Designing a minibinder against an anti-sigma factor antagonist

The chemical problem at this site was one of mixed character. A largely helical surface set leucines, isoleucines and glycines beside lysines and arginines, so a binder had to cover nonpolar patches while accommodating charged neighbours. The target was an anti-sigma factor antagonist from an Armatimonadota bacterium, possibly a single domain of it, and the binder was a 94-residue miniprotein.

Target sequence: MNFKMETHSIESEPPVIELEGEVDVYTAPQLKQQMINLLESGAKELIVDLTKVDYLDSTALGVLIGGLKRMREREGNMVLVCPSPRILRVFEITGLDKIFEIYHSLEDANESMGKESG

Starting binder: SSEEEEEEEEFREAAAKLEKIIEKKFEFLRRRAKKGKGKLTAEEVEEAFQELIEAAEPVIELLERSEDEEDEERLLEILEKMKVVVAELFFANQ

Predicted starting complex, target first:
């Protein structure tokens, strides 16, 4: 099990949950709890960075969708960073690319969210 | 060969299972609409999407291996239905 999760919070930028490895039934609950914690602490915007993710199963994708739904219910938003074509294809085949805003880099995600917020 | 027959049976079972779950979700949404229930909770959305995606995983895997144009067209049609129910589960209840 090589899963890692770190959260980076820089003043004036959305918090970033950086994931590494495999996100699945065993590890997705940690992601879910962290998204809930950030929302309850007042986060209006959230970035989930999938750059170092090797694998997402159905549990992980469900957790991400639930996170987006929770953010939207509180008039916030959640975006993804996913440069991997292999991982991105899962979103495209399932139609989840029409639900999530997906960027190729953290820089692009921050620029887009700052622009819309401002 | 018997390996080809087993793969075709796996194809049919995976496709049928996904279609069944898609229909179940459309039916669920129709029943909620009749009862005047609008929004799905985040937990309901998470569970519905997890079930759909889990059923779709073997269909996607078979699509990647398929060299039969008719099978590919059938799988793509099923996945298009999935995309419709995905959108309805997420957006229509906002």
């Amino acid at each position: 099990m090589n899963f890692k999760m770190e959260t980076h919070s820089i003043e004036s930028e959305p918090p970033v949950i950086e994931l590494e490895g495999e996100v699945d039934v065993y590890t997705a609950p940690q992601l879910k709890q962290q998204m809930i914690n950030l929302l309850e602490s007042g986060a209006k915007e959230l970035i989930v960075d999938l750059t170092k993710v090797d694998y997402l199963d159905s549990t992980a994708l469900g957790v991400l969708i639930g996170g987006l739904k929770r953010m939207r219910e509180r008039e916030g938003n959640m975006v993804l960073v996913c440069p991997s074509p292999r991982i991105l294809r899962v979103f495209e085949i399932t139609g989840l690319d029409k639900i999530f805003e997906i960027y190729h880099s953290l820089e692009d995600a921050n620029e887009s969210m700052g622009k819309e917020s401002g | 060969s018997s390996e080809e027959e087993e793969e075709e049976e796996e194809f049919r079972e995976a496709a049928a299972k996904l279609e069944k779950i898609i229909e179940k979700k459309f039916e669920f949404l129709r029943r909620r609409a009749k009862k005047g229930k609008g929004k799905l909770t985040a937990e309901e959305v998470e569970e519905a999407f997890q079930e759909l995606i889990e059923a779709a995983e073997p269909v996607i895997e078979l699509l990647e291996r398929s060299e039969d144009e008719e099978d590919e067209e059938r799988l793509l049609e099923i996945l298009e239905k999935m995309k419709v129910v995905v959108a309805e589960l997420f957006f229509a209840n906002q």

Every structure and binding effect described here was computed, and none was measured. The starting binder met the target with its second and third helices. Each mutant was built on and compared with the best design so far, called the template. Substitutions always refer to the binder, and target residues are labelled as such.

1. Thr41 to Asn, Ala42 to Ile and Ile60 to Lys were together predicted to be deleterious. In helix 2, Ile42 kept alanine's contacts with target Lys69 and Arg70 and added Gly66, while loop residue 41 lost a faint touch on target Glu73. Lys60 still lay against target Ile93, but putting a charge beside that hydrocarbon may have been costly.

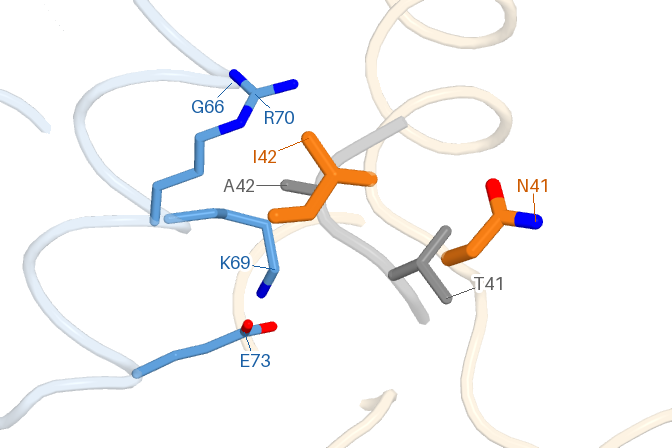
Ala42 to Ile and Thr41 to Asn near target Gly66, Lys69, Arg70 and Glu73, with old side chains gray, new ones orange and target residues blue. These views use one predicted model apiece and draw its polar contacts as dashes; the text follows the consensus of the predictions, so the two can differ.

2. With Glu43 to Lys, Glu64 to Asp and Lys83 to Glu, computed binding went down sharply. The charge reversal at 43, in helix 2, removed a salt bridge to target Arg70 and put a cation near a basic patch, a plausible cause. The shorter Asp64 kept its bridge to target Arg89 but lost the packing. A new bridge from Glu83, in helix 3, to target Lys98 did not rescue the mutant.

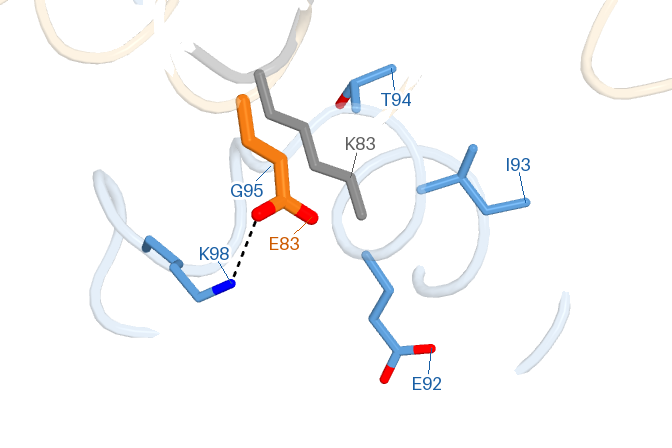
Lys83 to Glu beside target Ile93, Thr94, Gly95 and Lys98.

3. Thr41 to Lys, Glu46 to Tyr, Glu57 to Tyr and Phe90 to Ile underperformed badly in silico. The complex could not be modelled reliably, leaving only the old contacts as clues. In helix 2, Glu46 had bridged target Lys32 and Arg70, and Glu57 had hydrogen-bonded to the backbone of target Ser58. Phe90, in helix 3, had covered target Ile65, Leu68, Lys69 and Ile99, a span that isoleucine might not match.

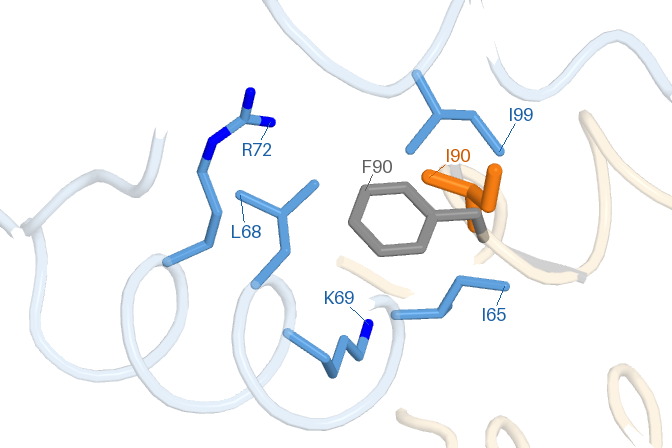
Phe90 to Ile, laid onto the template's pose, with target Ile65, Leu68, Lys69 and Ile99.

4. Ala42 to Pro, Glu46 to Val, Lys83 to Glu and Phe91 to Asp were expected to reduce affinity greatly. Val46 lost its salt bridges and retained only target Gly62, while Asp91, in the terminal loop, gave up the nonpolar contact with target Ile99. Binder Gln50 also came away from target Ser58 and Thr59. Pro42 added a contact with target Glu73, but the losses apparently outweighed it.

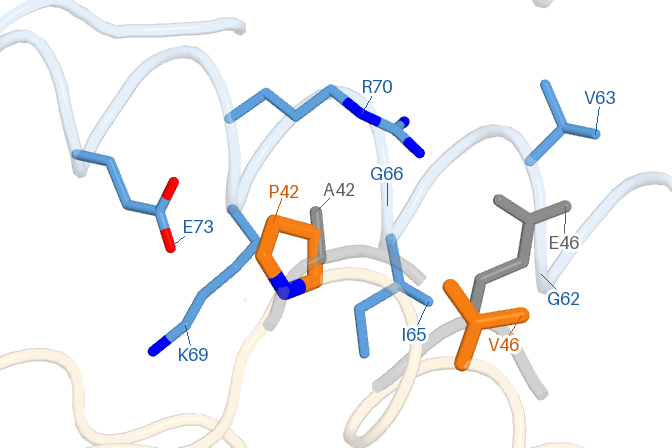
Ala42 to Pro and Glu46 to Val with target Gly62, Val63, Lys69, Arg70 and Glu73.

5. The helix 2 set of Glu43 to Gln, Glu46 to His, Phe49 to Ile and Ile53 to Glu was predicted to be severely damaging. No trustworthy binding mode emerged. The mutant removed the acids facing target Arg70, shrank the side chain covering target Ile65, Leu96 and Ile99, and put a charge where isoleucine had met target Leu61. Any of these could have contributed.

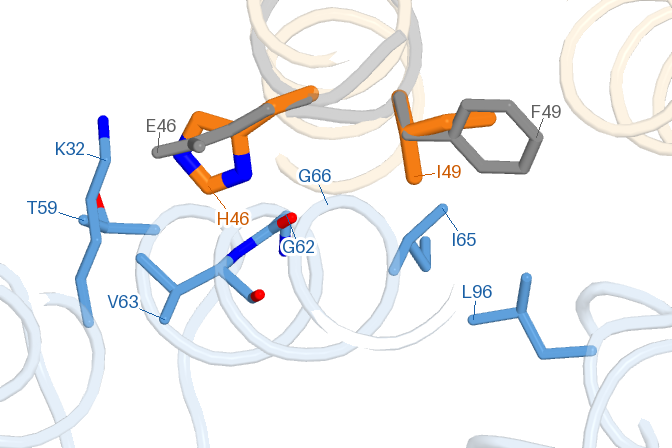
Glu46 to His and Phe49 to Ile, overlaid on the template's pose, with target Lys32, Gly62, Ile65 and Leu96.

6. Computed binding went down with Leu40 to Phe, Thr41 to Leu, Glu43 to Asp and Glu46 to Gln. The loop residues 40 and 41 stayed peripheral. Asp43 bridged both target Lys32 and Arg70, whereas Gln46 traded its salt bridges for a hydrogen bond to Lys32. Binder Gln50 lost its hydrogen bond to target Thr59, so the cost could not be pinned on position 46.

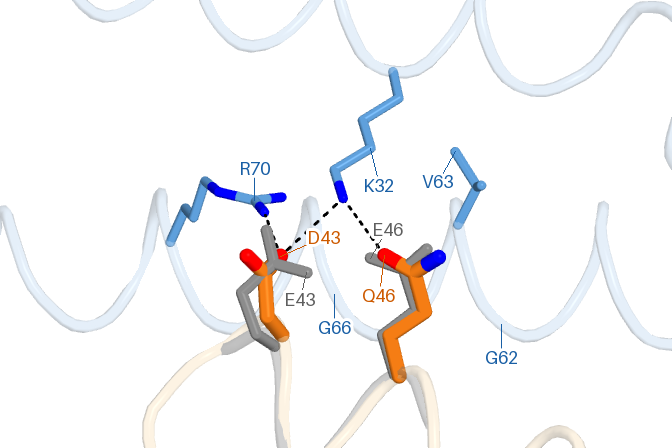
Glu46 to Gln and Glu43 to Asp near target Lys32, Gly62, Val63 and Arg70.

7. Phe49 to Tyr, Ile60 to Trp and Asn93 to Trp underperformed the template in silico. Tyr49 kept target Ile65 but lost Leu96 and Ile99, suggesting that a hydroxyl fitted this greasy patch poorly. Trp60 extended from target Ile93 to Thr94, and Trp93, in the terminal loop, only grazed target Lys69, as asparagine had.

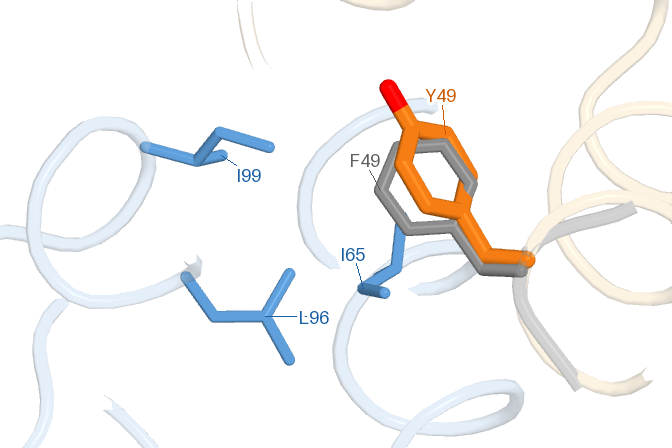
Phe49 to Tyr with target Ile65, Leu96 and Ile99.

8. Phe49 to Leu, Glu64 to Asp, Phe90 to Met and Gln94 to Asp were predicted to be deleterious. Like tyrosine, Leu49 held only target Ile65, which pointed to phenylalanine's shape mattering as well as its hydrophobicity. Asp64 again lost packing against target Arg89. Met90 preserved the old ring's contacts, and the terminal Asp94 gained a salt bridge to target Lys69, without saving the combination.

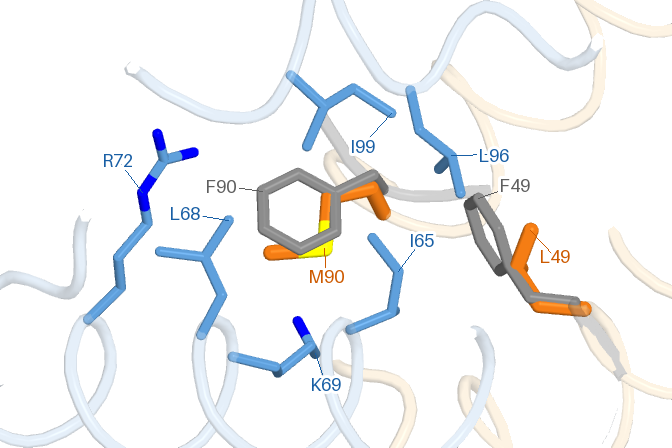
Phe90 to Met and Phe49 to Leu with target Ile65, Leu68, Lys69, Leu96 and Ile99.

9. For Gln50 to Tyr, Lys83 to Thr and Phe90 to Trp, computed binding fell steeply. The placement of this mutant was too uncertain to read contacts from. Gln50, in helix 2, had hydrogen-bonded to target Thr59, and Lys83 had rested on target Gly95. Larger rings at 50 and 90 might have crowded the interface, though that remained a guess.

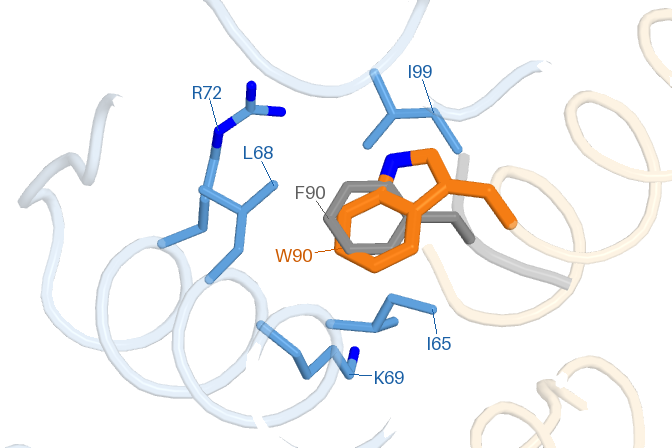
Phe90 to Trp, superimposed on the template's pose, with target Ile65, Leu68, Lys69 and Ile99.

10. Gln50 to Lys, Val86 to Ala and Phe90 to Pro were expected to reduce affinity. Pro90 made a backbone hydrogen bond to target Lys69 but lost all the ring's packing, the likeliest cost. Lys50 stayed against target Ser58 and Thr59 without the hydrogen bond. Ala86, in helix 3, made little contact, much like valine.

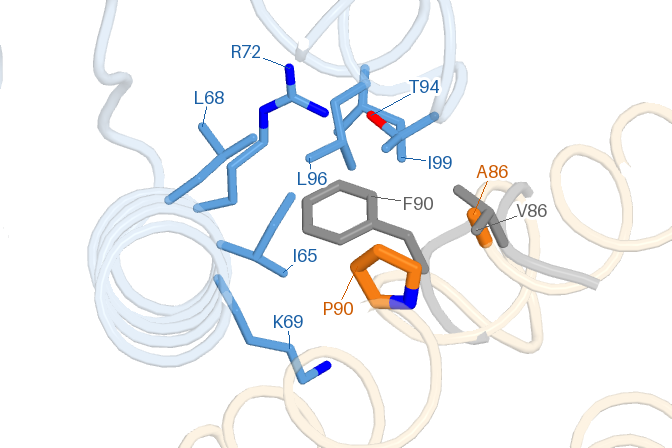
Phe90 to Pro and Val86 to Ala near target Ile65, Leu68, Lys69, Thr94 and Ile99.

11. Gln50 to Leu, Leu79 to Met and Phe91 to Leu were predicted to be highly damaging. Leu50 merely brushed target Ser58 and Thr59, and Leu91 let go of target Ile99, although Met79 in helix 3 still met target Ile93. The bridge from binder Glu64 to target Arg89 also vanished. These scattered losses did not clearly explain so large a drop.

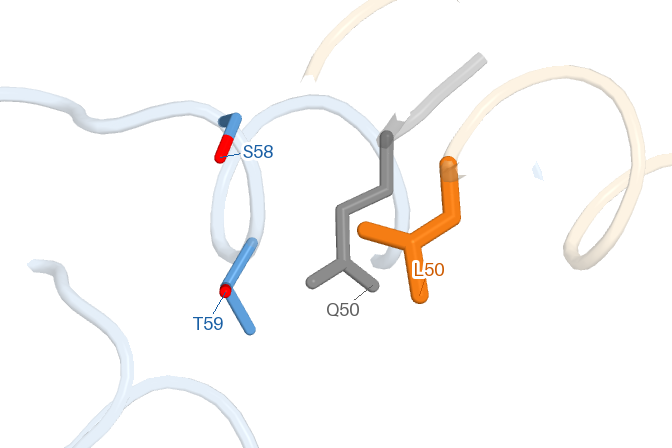
Gln50 to Leu beside target Ser58 and Thr59.

12. Glu46 to Met, Glu54 to Arg, Ile60 to Leu and Glu64 to Gln, all in helix 2, underperformed by a wide margin in silico. Met46 still covered target Gly62 and Val63 but could not pair with Lys32 or Arg70, and Gln64 lost the bridge to target Arg89. Leu60 kept target Ile93, and Arg54 stayed marginal. Removing so much negative charge opposite a basic surface probably hurt.

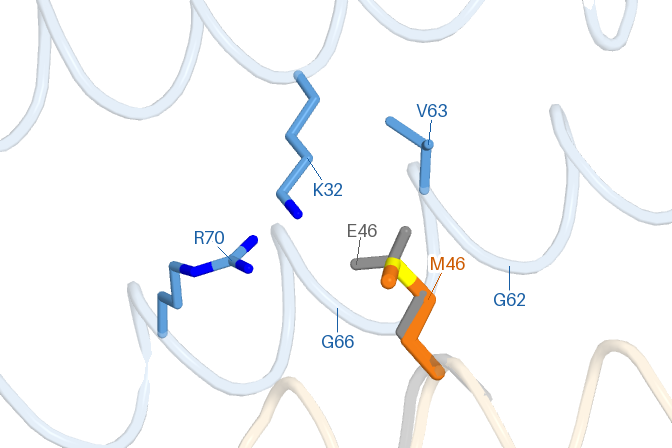
Glu46 to Met with target Lys32, Gly62, Val63 and Arg70.

13. Lys83 to Arg, Val86 to Ser and Ala87 to Val, all in helix 3, were predicted to be beneficial. Arg83 kept lysine's contact with target Gly95 and added packing and a backbone hydrogen bond at target Ile93. Ser86 replaced glancing contacts with a hydrogen bond to the backbone of target Thr94, and Val87 newly reached target Lys98. Backbone groups left exposed where a helix turns into a loop make good polar partners, which may explain the gain despite loss of binder Glu64's salt bridge. All three substitutions entered the template.

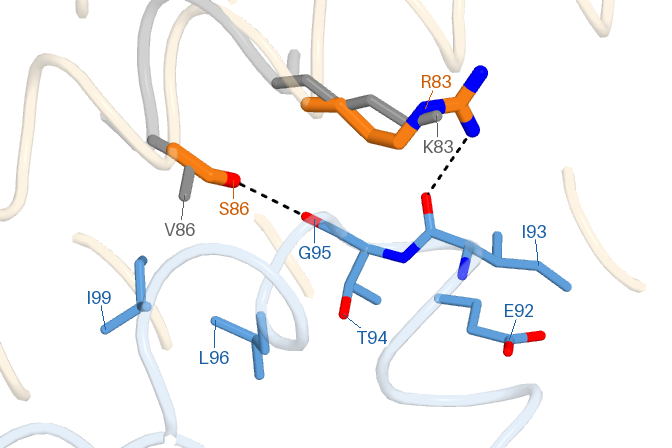
Lys83 to Arg and Val86 to Ser with target Ile93, Thr94, Gly95 and Leu96.

14. Glu5 to Pro, Gln50 to Thr, Ile53 to Leu and Glu57 to Leu were expected to enhance affinity. In helix 2, Leu53 kept target Ser58 and Leu61 and added Thr94 and Leu96. Leu57 exchanged a hydrogen bond for packing against target Asp57, Ser58 and Leu61, and binder Glu64 regained its bridge to target Arg89. Broader nonpolar coverage seemingly outweighed the weaker contacts of Thr50, which no longer bonded to target Thr59. Pro5, in helix 1, had no lasting target contact. All four substitutions were carried forward.

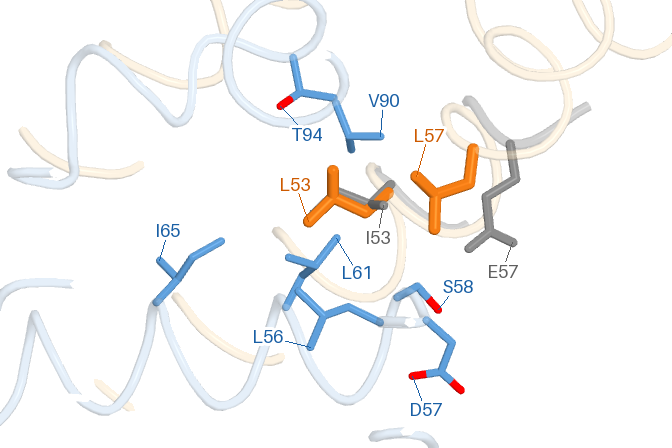
Ile53 to Leu and Glu57 to Leu with target Asp57, Ser58, Leu61 and Thr94.

15. With Glu43 to Ala, Glu46 to Trp and Ser86 to Phe, computed binding dropped heavily. The mutant found no dependable position on the target. It lacked the acids that had bridged target Lys32 and Arg70 and the hydroxyl that had bonded to target Thr94. Bulky rings at 46 and 86 may also have lacked room.

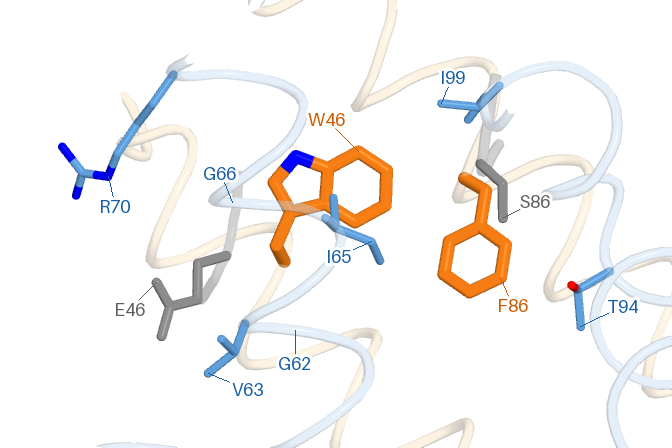
Glu46 to Trp and Ser86 to Phe, placed on the template's pose, with target Gly62, Val63, Arg70 and Thr94.

16. Val45 to Leu, Glu46 to Gln and Glu73 to Lys were predicted to be neutral, and the template stayed unchanged. Gln46 lost its salt bridges but kept target Gly62 and Val63, while Leu45 in helix 2 added target Ile65 to its contact with Lys69. Binder Lys73, in helix 3, stayed clear of the target. The extra packing, plus new hydrogen bonds from the binder's tail to target Lys69 and Arg72, may have compensated, so the charge at 46 did not appear indispensable.

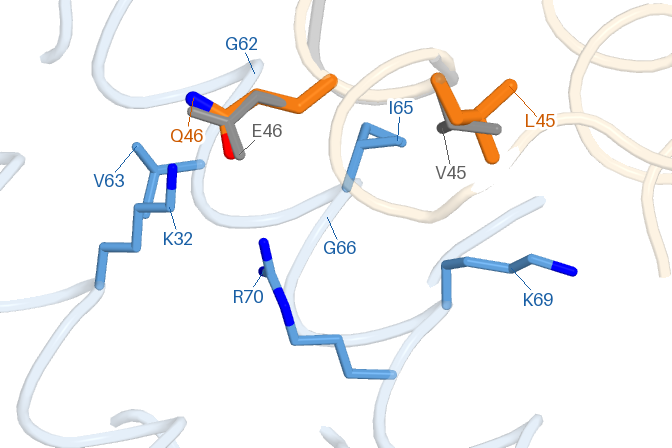
Glu46 to Gln and Val45 to Leu with target Lys32, Gly62, Val63, Ile65 and Lys69.

17. Ala42 to Thr, Glu54 to Gln, Leu63 to Asn and Phe91 to Met underperformed in silico. Thr42 added target Gly66 and still hydrogen-bonded to target Glu73, while positions 54 and 63 in helix 2 remained marginal. Met91 lost the ring's light contacts, and binder Phe90 lost the template's backbone hydrogen bond to target Lys69. Together with some lost packing elsewhere, that suggested a looser fit, though no single cause stood out.

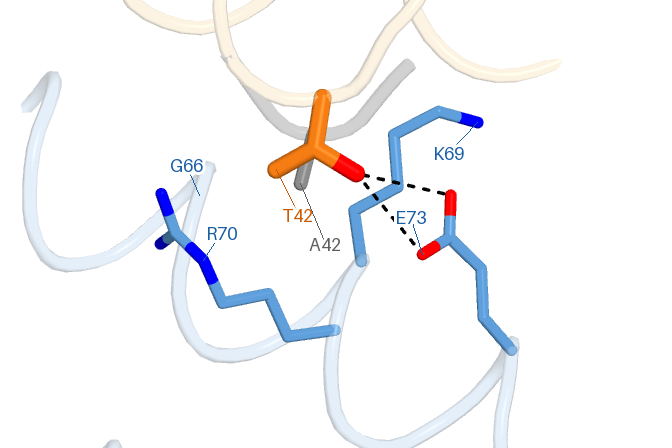
Ala42 to Thr with target Gly66, Lys69, Arg70 and Glu73.

The best design overall was mutant 14, which outperformed the starting binder in silico and had a confidently modelled interface. It combined Glu5 to Pro, Gln50 to Thr, Ile53 to Leu, Glu57 to Leu, Lys83 to Arg, Val86 to Ser and Ala87 to Val.

Final binder: SSEEPEEEEEFREAAAKLEKIIEKKFEFLRRRAKKGKGKLTAEEVEEAFTELLEAALPVIELLERSEDEEDEERLLEILEKMRVVSVELFFANQ

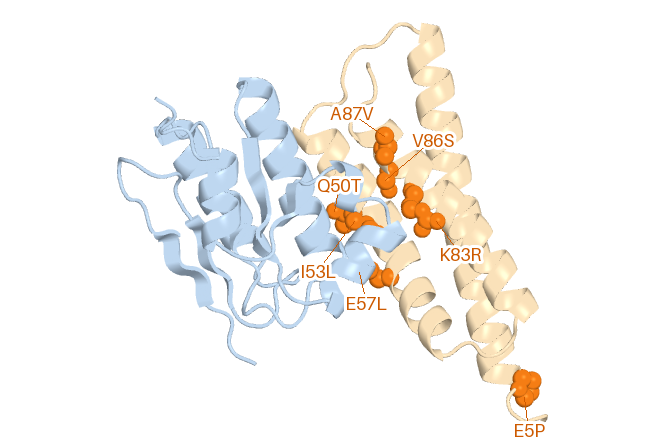
The whole final complex, with the target pale blue, the binder pale orange and side chains that differ from the start as orange spheres.

Because substitutions always came in groups, the lessons for single positions were inferences. The predictions favored a nonpolar centre: binder Phe49 and Phe90 over the target patch formed by Ile65, Leu68, Leu96 and Ile99, leucines at 53 and 57 around target Leu61, and Ile60 and Leu79 against target Ile93. Around that centre they favored acids at binder 43 and 46 facing target Lys32 and Arg70, and at 64 facing target Arg89, although one mutant tolerated glutamine at 46. They also favored Arg83 and a small Ser86 bonding to the target backbone at Ile93 and Thr94, with Val87 against target Lys98.

The features to avoid, by these predictions, were charges on the nonpolar patches, positive charge at binder 43, removal of several interface acids at once, aromatic rings at 46, and replacement of Phe49 or Phe90. An added salt bridge or contact seldom made up for what was lost elsewhere.